# Antibody Fv variants against a response regulator from Methylobacterium

The target is a response regulator from Methylobacterium.

Target sequence: MTGRVDEPVGHPFGFVLSEDEDQRERICRSLSSEGFDVLAFLDVGSAQAWLDEETPEVAIVDGAAGSGFEIVAEIIEARGVRMMSIA

Starting antibody Fv, heavy then light chain: VH: EVQLLESGGGLVQPGGSLRLSCAASGFTKDWYAMSWVRQAPGKGLEWVSAISYLGTYIYYADSVKGRFTISRDNSKNTLYLQMNSLRAEDTAVYYCAKKDLDIIAFDFWGQGTLVTVSS VL: DIVMTQSPDSLAVSLGERATINCKSSQSLFDKGLGKSYLAWYQQKPGQPPKLLIYWASNRFSGVPDRFSGSGSGTDFTLTISSLQAEDVAVYYCQQSRSTPWTFGQGTKVEIK

Here is the predicted structure of the unmutated complex.
């Protein structure tokens, strides 16, 4: 068994930030089916608290322009995380 | 503890240019957006422009699109507003304002800098 | 664009009496997920920048006296000053942050009768 020095041990995290409950639930089910441990958030504050401690493998951020959700997205992108689009 | 200080206002002719600066201090670990809000003499508040924490997302009011450019220099903790093709209706006090992302409101404002566009 | 309309445009109230300012938005400011509305109130005294009073329609900002309260949801909002003080003479603005462009009401001037 070979451990990687810089990588966490465990399941990959999927990050979801969306105000729309139905859309959020649909995305969470999709990511869970792909093997992610999914973290879903409704607001910037709770998302930031989690991101202060963790970095996800994939993220979906869905919010109105100027809502502040785009700031969460730009931080996640700056860490090199794959951003996914809602189709 | 956050303090915002605008500068760069003045008297300018129509069609002229000015660059406003906003020096920020009282560093915080939380994320925030920065914005310019203006107030014409005797009038109400008008949002002008906003820029995201890292500068990736930028927004303008329709009245200033194509003429004004918001930018920031994080190494200097400074926000800028480049104003080109100025018009008489741009005459206002320009405020720098910080938008807190937990409460979604402008929690800190600078003192304002006056821009007068007059022949 | 979301239009914010305040009423009245000006209000004269005796010291110690209640002042009530209304604000209406042309579209709902309500966030179903959070159960909150994207509405803030600001106070602007003569010669000064605006100062935040209320966020999320009803939450008092730090340092704001208890006599200030906000209420309402969706499209109809109210700022109440339960007992007007001399230092409360100002123009009050509501403001929405639901979507850009972020817009302010036209303002309500509060004076002592």
């Amino acid at each position: 068994m070979t451990g990687r020095v810089d990588e966490p041990v465990g399941h990959p995290f999927g990050f979801v930030l969306s105000e729309d409950e139905d859309q959020r639930e649909r995305i969470c089910r999709s990511l869970s089916s792909e093997g992610f441990d999914v973290l879903a958030f409704l607001d910037v504050g709770s998302a930031q608290a989690w991101l202060d401690e963790e970095t996800p493998e994939v993220a979906i951020v869905d919010g109105a322009a100027g809502s502040g959700f785009e700031i969460v997205a730009e931080i996640i992108e700056a860490r090199g995380v794959r951003m996914m689009s809602i189709a | 503890e956050v303090q915002l200080l605008e500068s760069g206002g003045g008297l300018v002719q129509p069609g002229g240019s000015l660059r406003l600066s906003c020096a920020a201090s009282g560093f915080t670990k939380d994320w925030y957006a920065m914005s310019w809000v203006r107030q014409a003499p005797g009038k109400g508040l008008e949002w002008v422009s906003a820029i995201s924490y890292l500068g990736t997302y930028i927004y303008y009011a329709d009245s200033v699109k194509g003429r004004f450019t918001i930018s920031r220099d994080n190494s200097k903790n400074t926000l800028y507003l480049q104003m080109n093709s100025l018009r008489a209706e741009d005459t206002a006090v320009y405020y720098c304002a910080k938008k807190d992302l937990d409460i979604i409101a402008f929690d800190f404002w600078g003192q304002g800098t006056l821009v007068t566009v007059s022949s | 664009d979301i239009v914010m309309t305040q009423s009245p445009d000006s209000l004269a109230v005796s010291l110690g009496e209640r002042a009530t300012i209304n604000c209406k938005s042309s579209q709902s400011l309500f966030d179903k997920g959070l159960g909150k509305s994207y509405l803030a109130w600001y106070q602007q005294k003569p010669g000064q920048p605006p100062k935040l009073l209320i966020y999320w329609a009803s939450n008092r900002f730090s340092g704001v006296p208890d006599r200030f309260s906000g209420s309402g949801s969706g499209t109809d909002f109210t700022l109440t000053i339960s007992s007007l003080q001399a230092e409360d003479v100002a123009v009050y603005y509501c403001q929405q942050s639901r979507s850009t462009p972020w817009t302010f009401g036209q303002g309500t001037k509060v004076e002592i009768k």

Every structure and binding effect described here is a computed prediction; nothing was measured. Prefixes H: and L: mark the antibody's heavy and light chains, and numbering is sequential along each chain.

## CDR-L1 beside target Glu19

Problem: In CDR-L1, L:Asp31 sits close to target Glu19, so two negative charges face each other. What does L:D31K do?

Solution: The variant scores above the parent sequence and replaces it. L:Lys31 now packs against Glu19, while L:Arg98 gives up its salt bridge with that same residue. The backbones of H:Lys29 and H:Trp31 also gain hydrogen bonds to target Gln48. Relief of the like-charge clash is the probable reason.

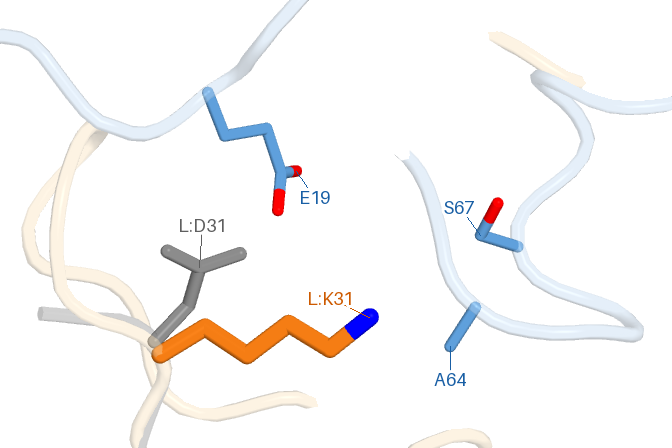
Close-up of L:D31K with target Glu19, Ala64 and Ser67; the old side chain is gray, the new one orange and the target's residues blue. Each close-up shows one of several predicted models, with close polar atoms joined by dashes; the text goes by what most predictions agree on, which may be fewer bonds.

## CDR-H2 and CDR-H1 on the target helix

Problem: H:Ser52, in CDR-H2, packs on target Ile71 and hydrogen-bonds to Glu74 through its side chain. Can a greasier residue serve here, as in H:S52V?

Solution: This variant scores far below the parent sequence, which is kept. The prediction no longer settles on a reliable placement, so no new contacts can be read. Valine has no side-chain group to hydrogen-bond with Glu74, a likely part of the loss.

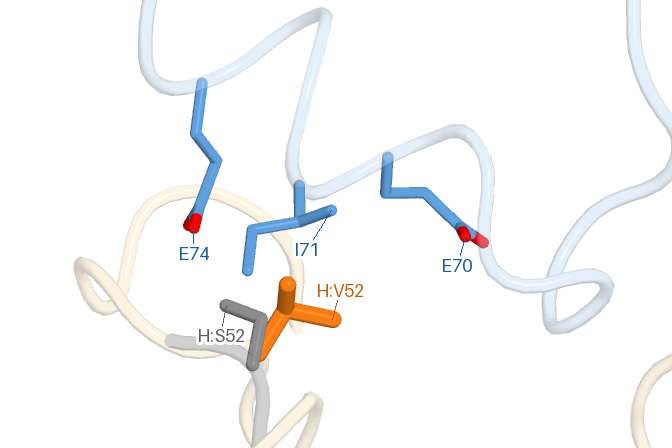
Close-up of H:S52V with target Glu70, Ile71 and Glu74.

Problem: H:Tyr53 packs on target Ile71 and Ile75, and its backbone hydrogen-bonds to Glu74. H:Asp30, in CDR-H1, only grazes Gln48. What follows from making H:Y53N and H:D30Q together?

Solution: The pair scores far below the parent sequence and is dropped. Again the modelled complex has no dependable arrangement. Asparagine is smaller and more polar than tyrosine, which probably suits two isoleucines poorly, but this variant cannot separate the two mutations.

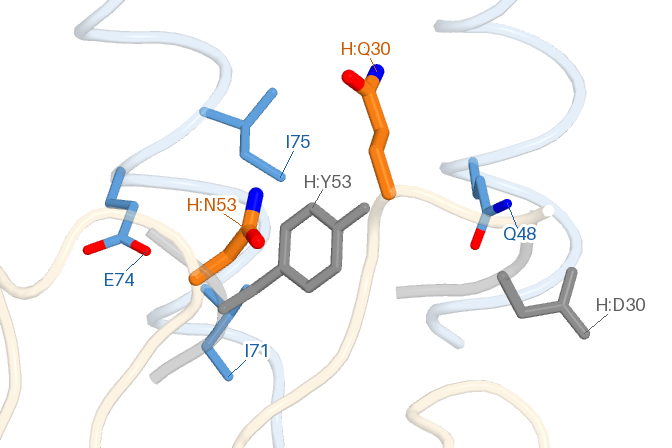
Close-up of H:Y53N and H:D30Q with target Gln48, Ile71, Glu74 and Ile75.

## Both chains around the target's Gly66 loop

Problem: Since L:D31K, L:Arg98 in CDR-L3 has no lasting contact with the target, and H:Asp30 still only grazes Gln48. Do these two charges matter, if H:D30S and L:R98Q remove both?

Solution: The double variant scores above the parent sequence, and both mutations are carried forward. L:Gln98 forms a backbone-to-backbone hydrogen bond with target Ser67, while H:Ser30 touches Gln48 as lightly as before. Elsewhere, the side chain of H:Lys99 gains a hydrogen bond to the backbone of Gly66, H:Tyr59 packs on Glu70 and H:Leu101 reaches Gly68. The contacts do not show which mutation helps.

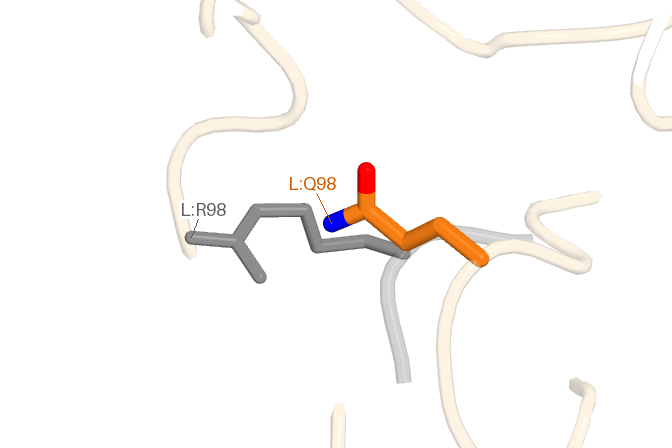
Close-up of L:R98Q, with no target residue close enough to be drawn.

Problem: H:Tyr59, in CDR-H2, packs on target Ala65, Gly66 and Glu70, and its side chain hydrogen-bonds to Glu70. Would a small polar residue do, as in H:Y59N?

Solution: It scores far below the parent sequence, which stays in place. No trustworthy placement emerges. Asparagine can still hydrogen-bond, so the missing size and aromatic ring are the likelier problem.

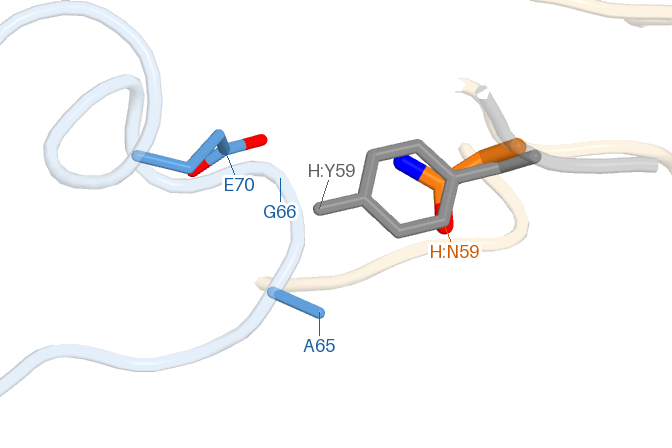
Close-up of H:Y59N with target Ala65, Gly66 and Glu70.

Problem: L:Tyr38, in CDR-L1, makes only marginal contact with target Glu19. Does its hydroxyl count for anything, given that L:Y38F removes just that group?

Solution: The variant scores below the parent sequence and is not kept. L:Phe38 has no lasting target contact, and H:Leu101 loses its packing on Gly68. A polar hydroxyl may suit the surroundings of a charged glutamate better than a bare ring, though so slight a contact makes this tentative.

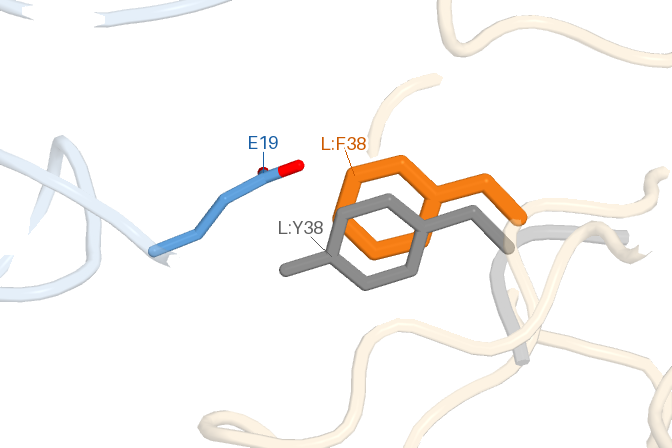
Close-up of L:Y38F with target Glu19.

Problem: H:Tyr57 packs on target Glu70 and Glu74. Can an aliphatic side chain cover the same two glutamates, as H:Y57L would require?

Solution: This one scores far below the parent sequence, so tyrosine remains. The predicted complex loses any confident arrangement. Leucine lacks both the ring and the polar hydroxyl, and is probably a poor neighbour for two acidic residues.

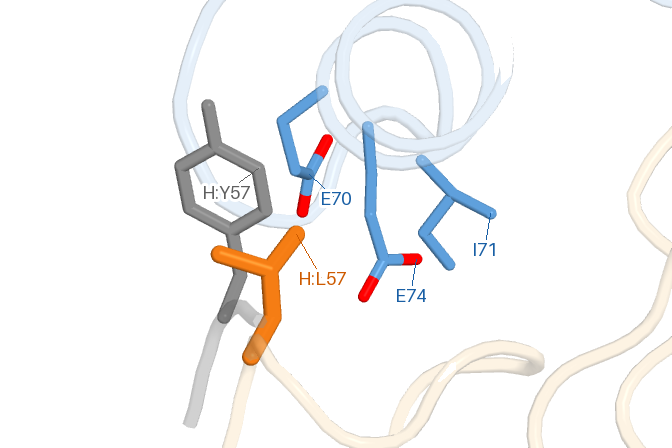
Close-up of H:Y57L with target Glu70, Ile71 and Glu74.

Problem: L:Trp102, in CDR-L3, packs on target Gly66 and uses its side chain to hydrogen-bond to that residue's backbone. What changes with a smaller aromatic, L:W102Y?

Solution: The variant scores far above the parent sequence and takes its place. L:Tyr102 keeps both the packing and the hydrogen bond. The side chain of H:Tyr59 gains a hydrogen bond to the Gly66 backbone, while H:Leu101 no longer packs on Gly68. Tyrosine's smaller size may ease the fit, but these contacts do not fully explain so large a gain.

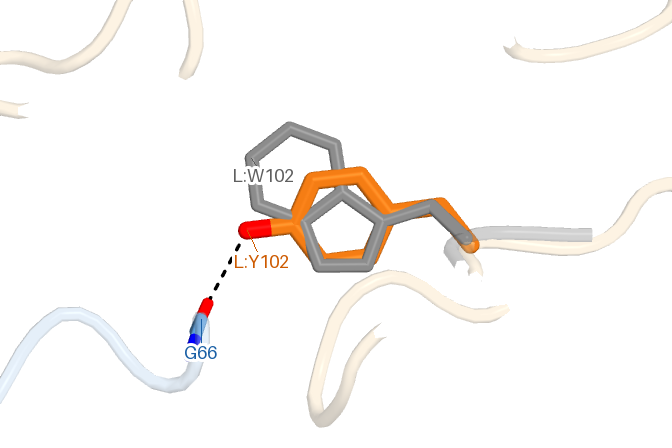
Close-up of L:W102Y with target Gly66.

## CDR-H2 and CDR-H3 in the middle of the interface

Problem: H:Tyr53 still packs on target Ile71 and Ile75, with a backbone hydrogen bond to Glu74. Is a small hydrophobic residue enough, as in H:Y53V alone?

Solution: It scores far below the parent sequence, which is retained. H:Val53 packs on Ile75 only; the contact with Ile71 and the backbone hydrogen bond are both gone. Valine is greasy but small, so reach seems to matter here as well as hydrophobicity.

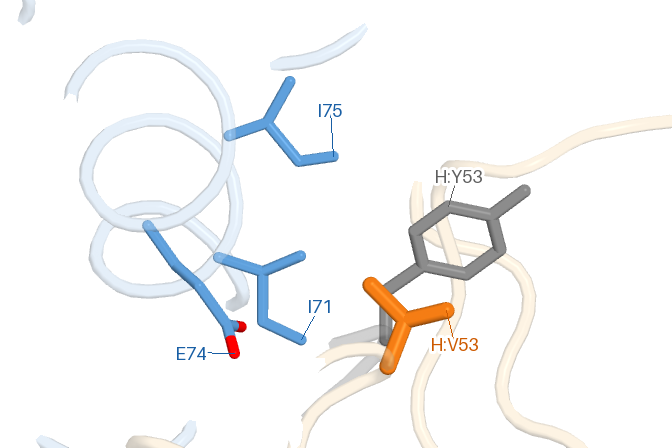
Close-up of H:Y53V with target Ile71, Glu74 and Ile75.

Problem: H:Thr56 meets target Glu74 three ways: a backbone hydrogen bond, a side-chain hydrogen bond and packing. What is lost when H:T56S trims away a methyl group?

Solution: Almost nothing: the variant scores level with the parent sequence, which is left unchanged. H:Ser56 keeps all three interactions. Serine shares threonine's hydroxyl, and that is probably the feature that counts.

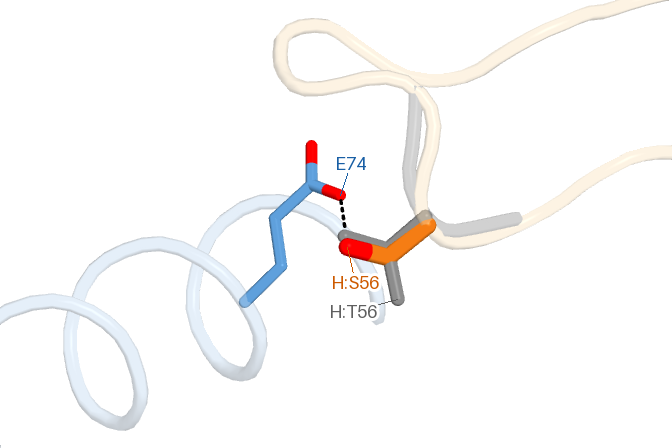
Close-up of H:T56S with target Glu74.

Problem: In CDR-H3, H:Leu101 packs on target Val44 and Ile71, and H:Ile104 lies at the margin near Ser67. How does the loop take two more polar residues, H:L101H and H:I104D?

Solution: The pair scores far below the parent sequence and is set aside. H:His101 still packs on Val44 and Ile71 and adds Gly68, while H:Asp104 only brushes Gly68. Farther away, H:Ser52 loses its packing on Ile71, and H:Tyr59 loses both its packing on Gly66 and its hydrogen bond there. Greater polarity in a greasy region may be to blame, but the two mutations cannot be told apart.

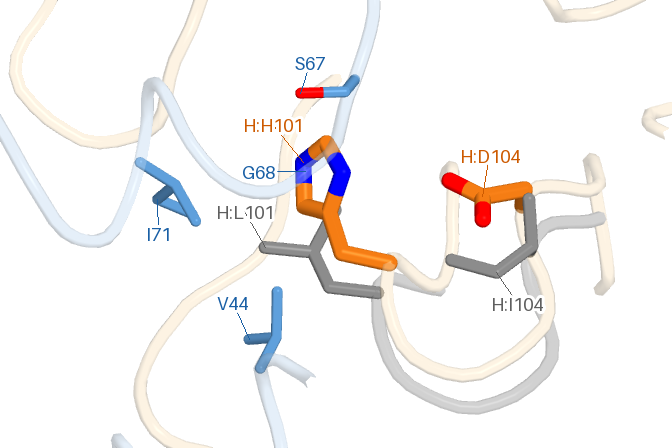
Close-up of H:L101H and H:I104D with target Val44, Ser67, Gly68 and Ile71.

## CDR-L3, CDR-H1 and CDR-L1 at the edges

Problem: L:Tyr102 now packs on target Gly66 and hydrogen-bonds to its backbone through the side chain. Does the position need an aromatic, or will L:Y102I do?

Solution: The variant scores below the parent sequence, so tyrosine stays. L:Ile102 has no lasting target contact, although the backbone of H:Lys29 gains a hydrogen bond to Gln48. Isoleucine's side chain cannot hydrogen-bond, which fits the loss.

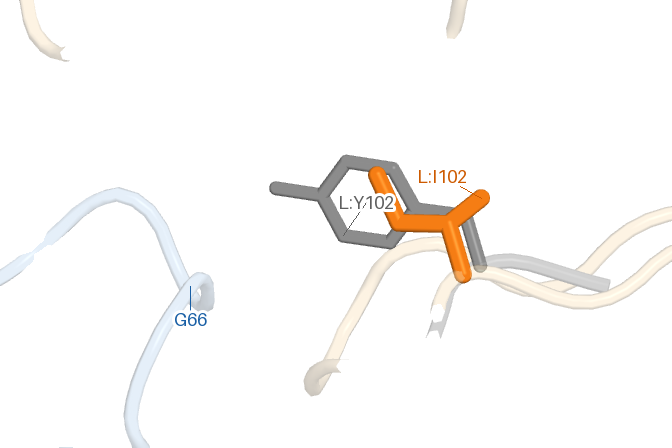
Close-up of L:Y102I with target Gly66.

Problem: H:Trp31, in CDR-H1, packs on target Gln48, Leu51, Ile71, Val72 and Ile75, while nearby H:Lys29 just grazes Gln48. Can a smaller ring hold this patch, with H:W31F and H:K29T made together?

Solution: The double variant scores far below the parent sequence and goes no further. H:Phe31 packs on Gln48, Ile71 and Ile75 and gains a backbone hydrogen bond to Gln48, but it no longer packs on Leu51 or Val72. H:Thr29 touches Gln48 as faintly as lysine did. Phenylalanine's smaller surface is a plausible cause, though the lysine change may contribute.

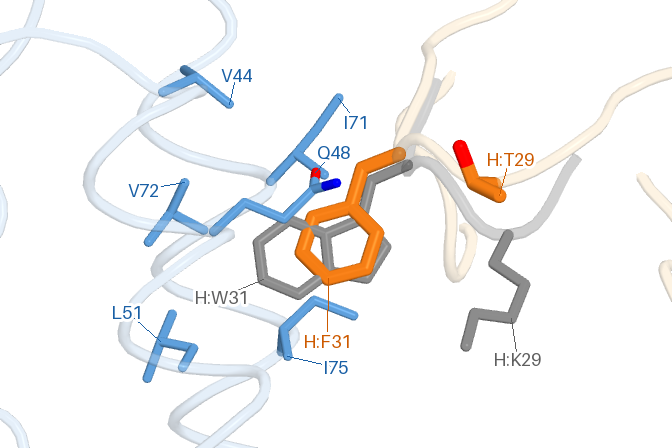
Close-up of H:W31F and H:K29T with target Val44, Gln48, Leu51, Ile71, Val72 and Ile75.

Problem: L:Ser99, in CDR-L3, lies at the fringe near target Ala64 and Ala65. Is its hydroxyl needed, if L:S99A deletes it?

Solution: Apparently not, since the variant scores on a par with the parent sequence, which is kept. L:Ala99 has the same faint contacts. The hydroxyl had no recorded hydrogen bond to lose.

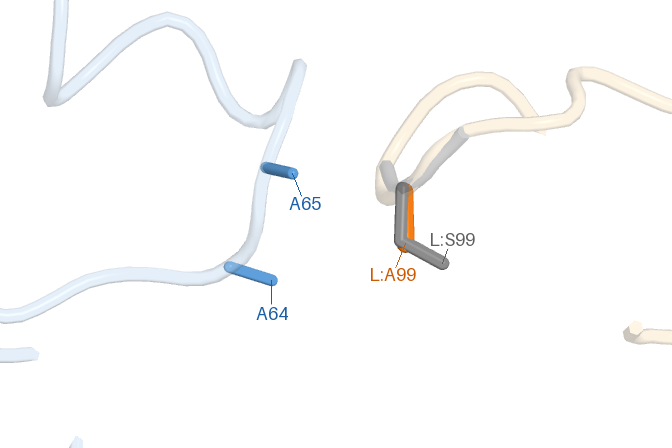
Close-up of L:S99A with target Ala64 and Ala65.

Problem: L:Lys31 now packs on target Glu19 and forms a salt bridge with it. What happens if L:K31D restores the original acid in the current parent sequence?

Solution: It scores far below the parent sequence, and lysine is retained. The antibody is predicted to sit differently on the target, with L:Asp31 near another negative residue, Glu57. Losing the favourable charge pairing is the likely reason.

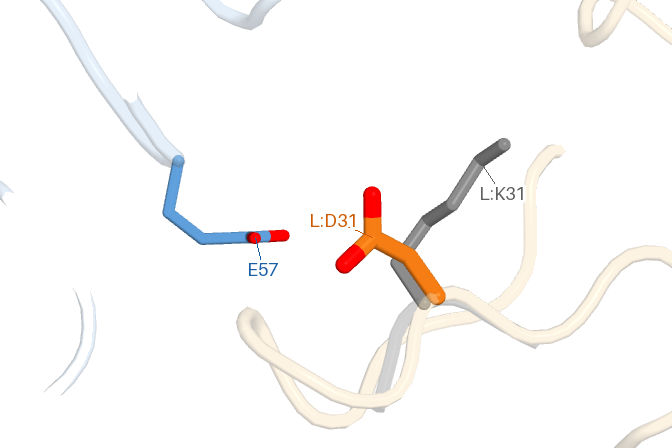
Close-up of L:K31D with target Glu57.

## What this target wants from a binder

The best design overall is the L:W102Y variant, which also carries L:D31K, H:D30S and L:R98Q. It scores far above the starting design.

Final antibody Fv, heavy then light chain: VH: EVQLLESGGGLVQPGGSLRLSCAASGFTKSWYAMSWVRQAPGKGLEWVSAISYLGTYIYYADSVKGRFTISRDNSKNTLYLQMNSLRAEDTAVYYCAKKDLDIIAFDFWGQGTLVTVSS VL: DIVMTQSPDSLAVSLGERATINCKSSQSLFKKGLGKSYLAWYQQKPGQPPKLLIYWASNRFSGVPDRFSGSGSGTDFTLTISSLQAEDVAVYYCQQSQSTPYTFGQGTKVEIK

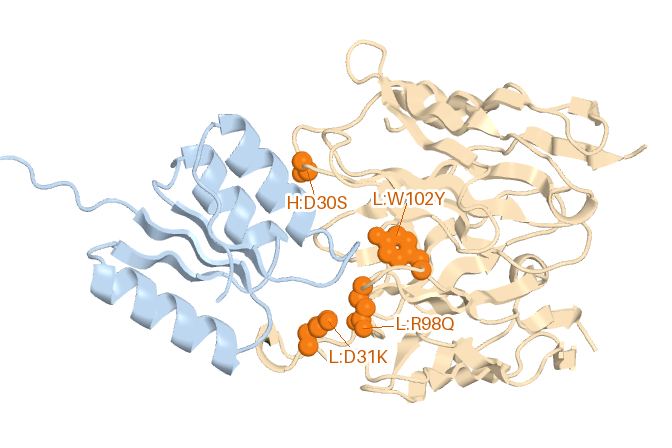
The whole final complex, with the target pale blue, the binder pale orange and the side chains that differ from the start shown as orange spheres.

The predictions favor a heavy chain that covers the helix from target Glu70 to Ile75. H:Tyr53, H:Tyr57 and H:Tyr59 look best left as large aromatics: each smaller replacement tried scores far below, although H:Y53N came with a second mutation. H:Trp31 and H:Leu101 supply broad hydrophobic contact, but their replacements were tested only in pairs, so their separate importance is less certain.

Near Glu74, small hydroxyl residues suit H:52 and H:56; serine and threonine are interchangeable at 56, while valine fails at 52. On the light chain, position 31 favors a positive charge facing Glu19, and an acid there is best avoided. Position 102 favors tyrosine over tryptophan, and loses ground with isoleucine. L:Tyr38 is worth keeping, while L:99 tolerates either serine or alanine. The gain from H:D30S with L:R98Q belongs to the pair until each is tested alone.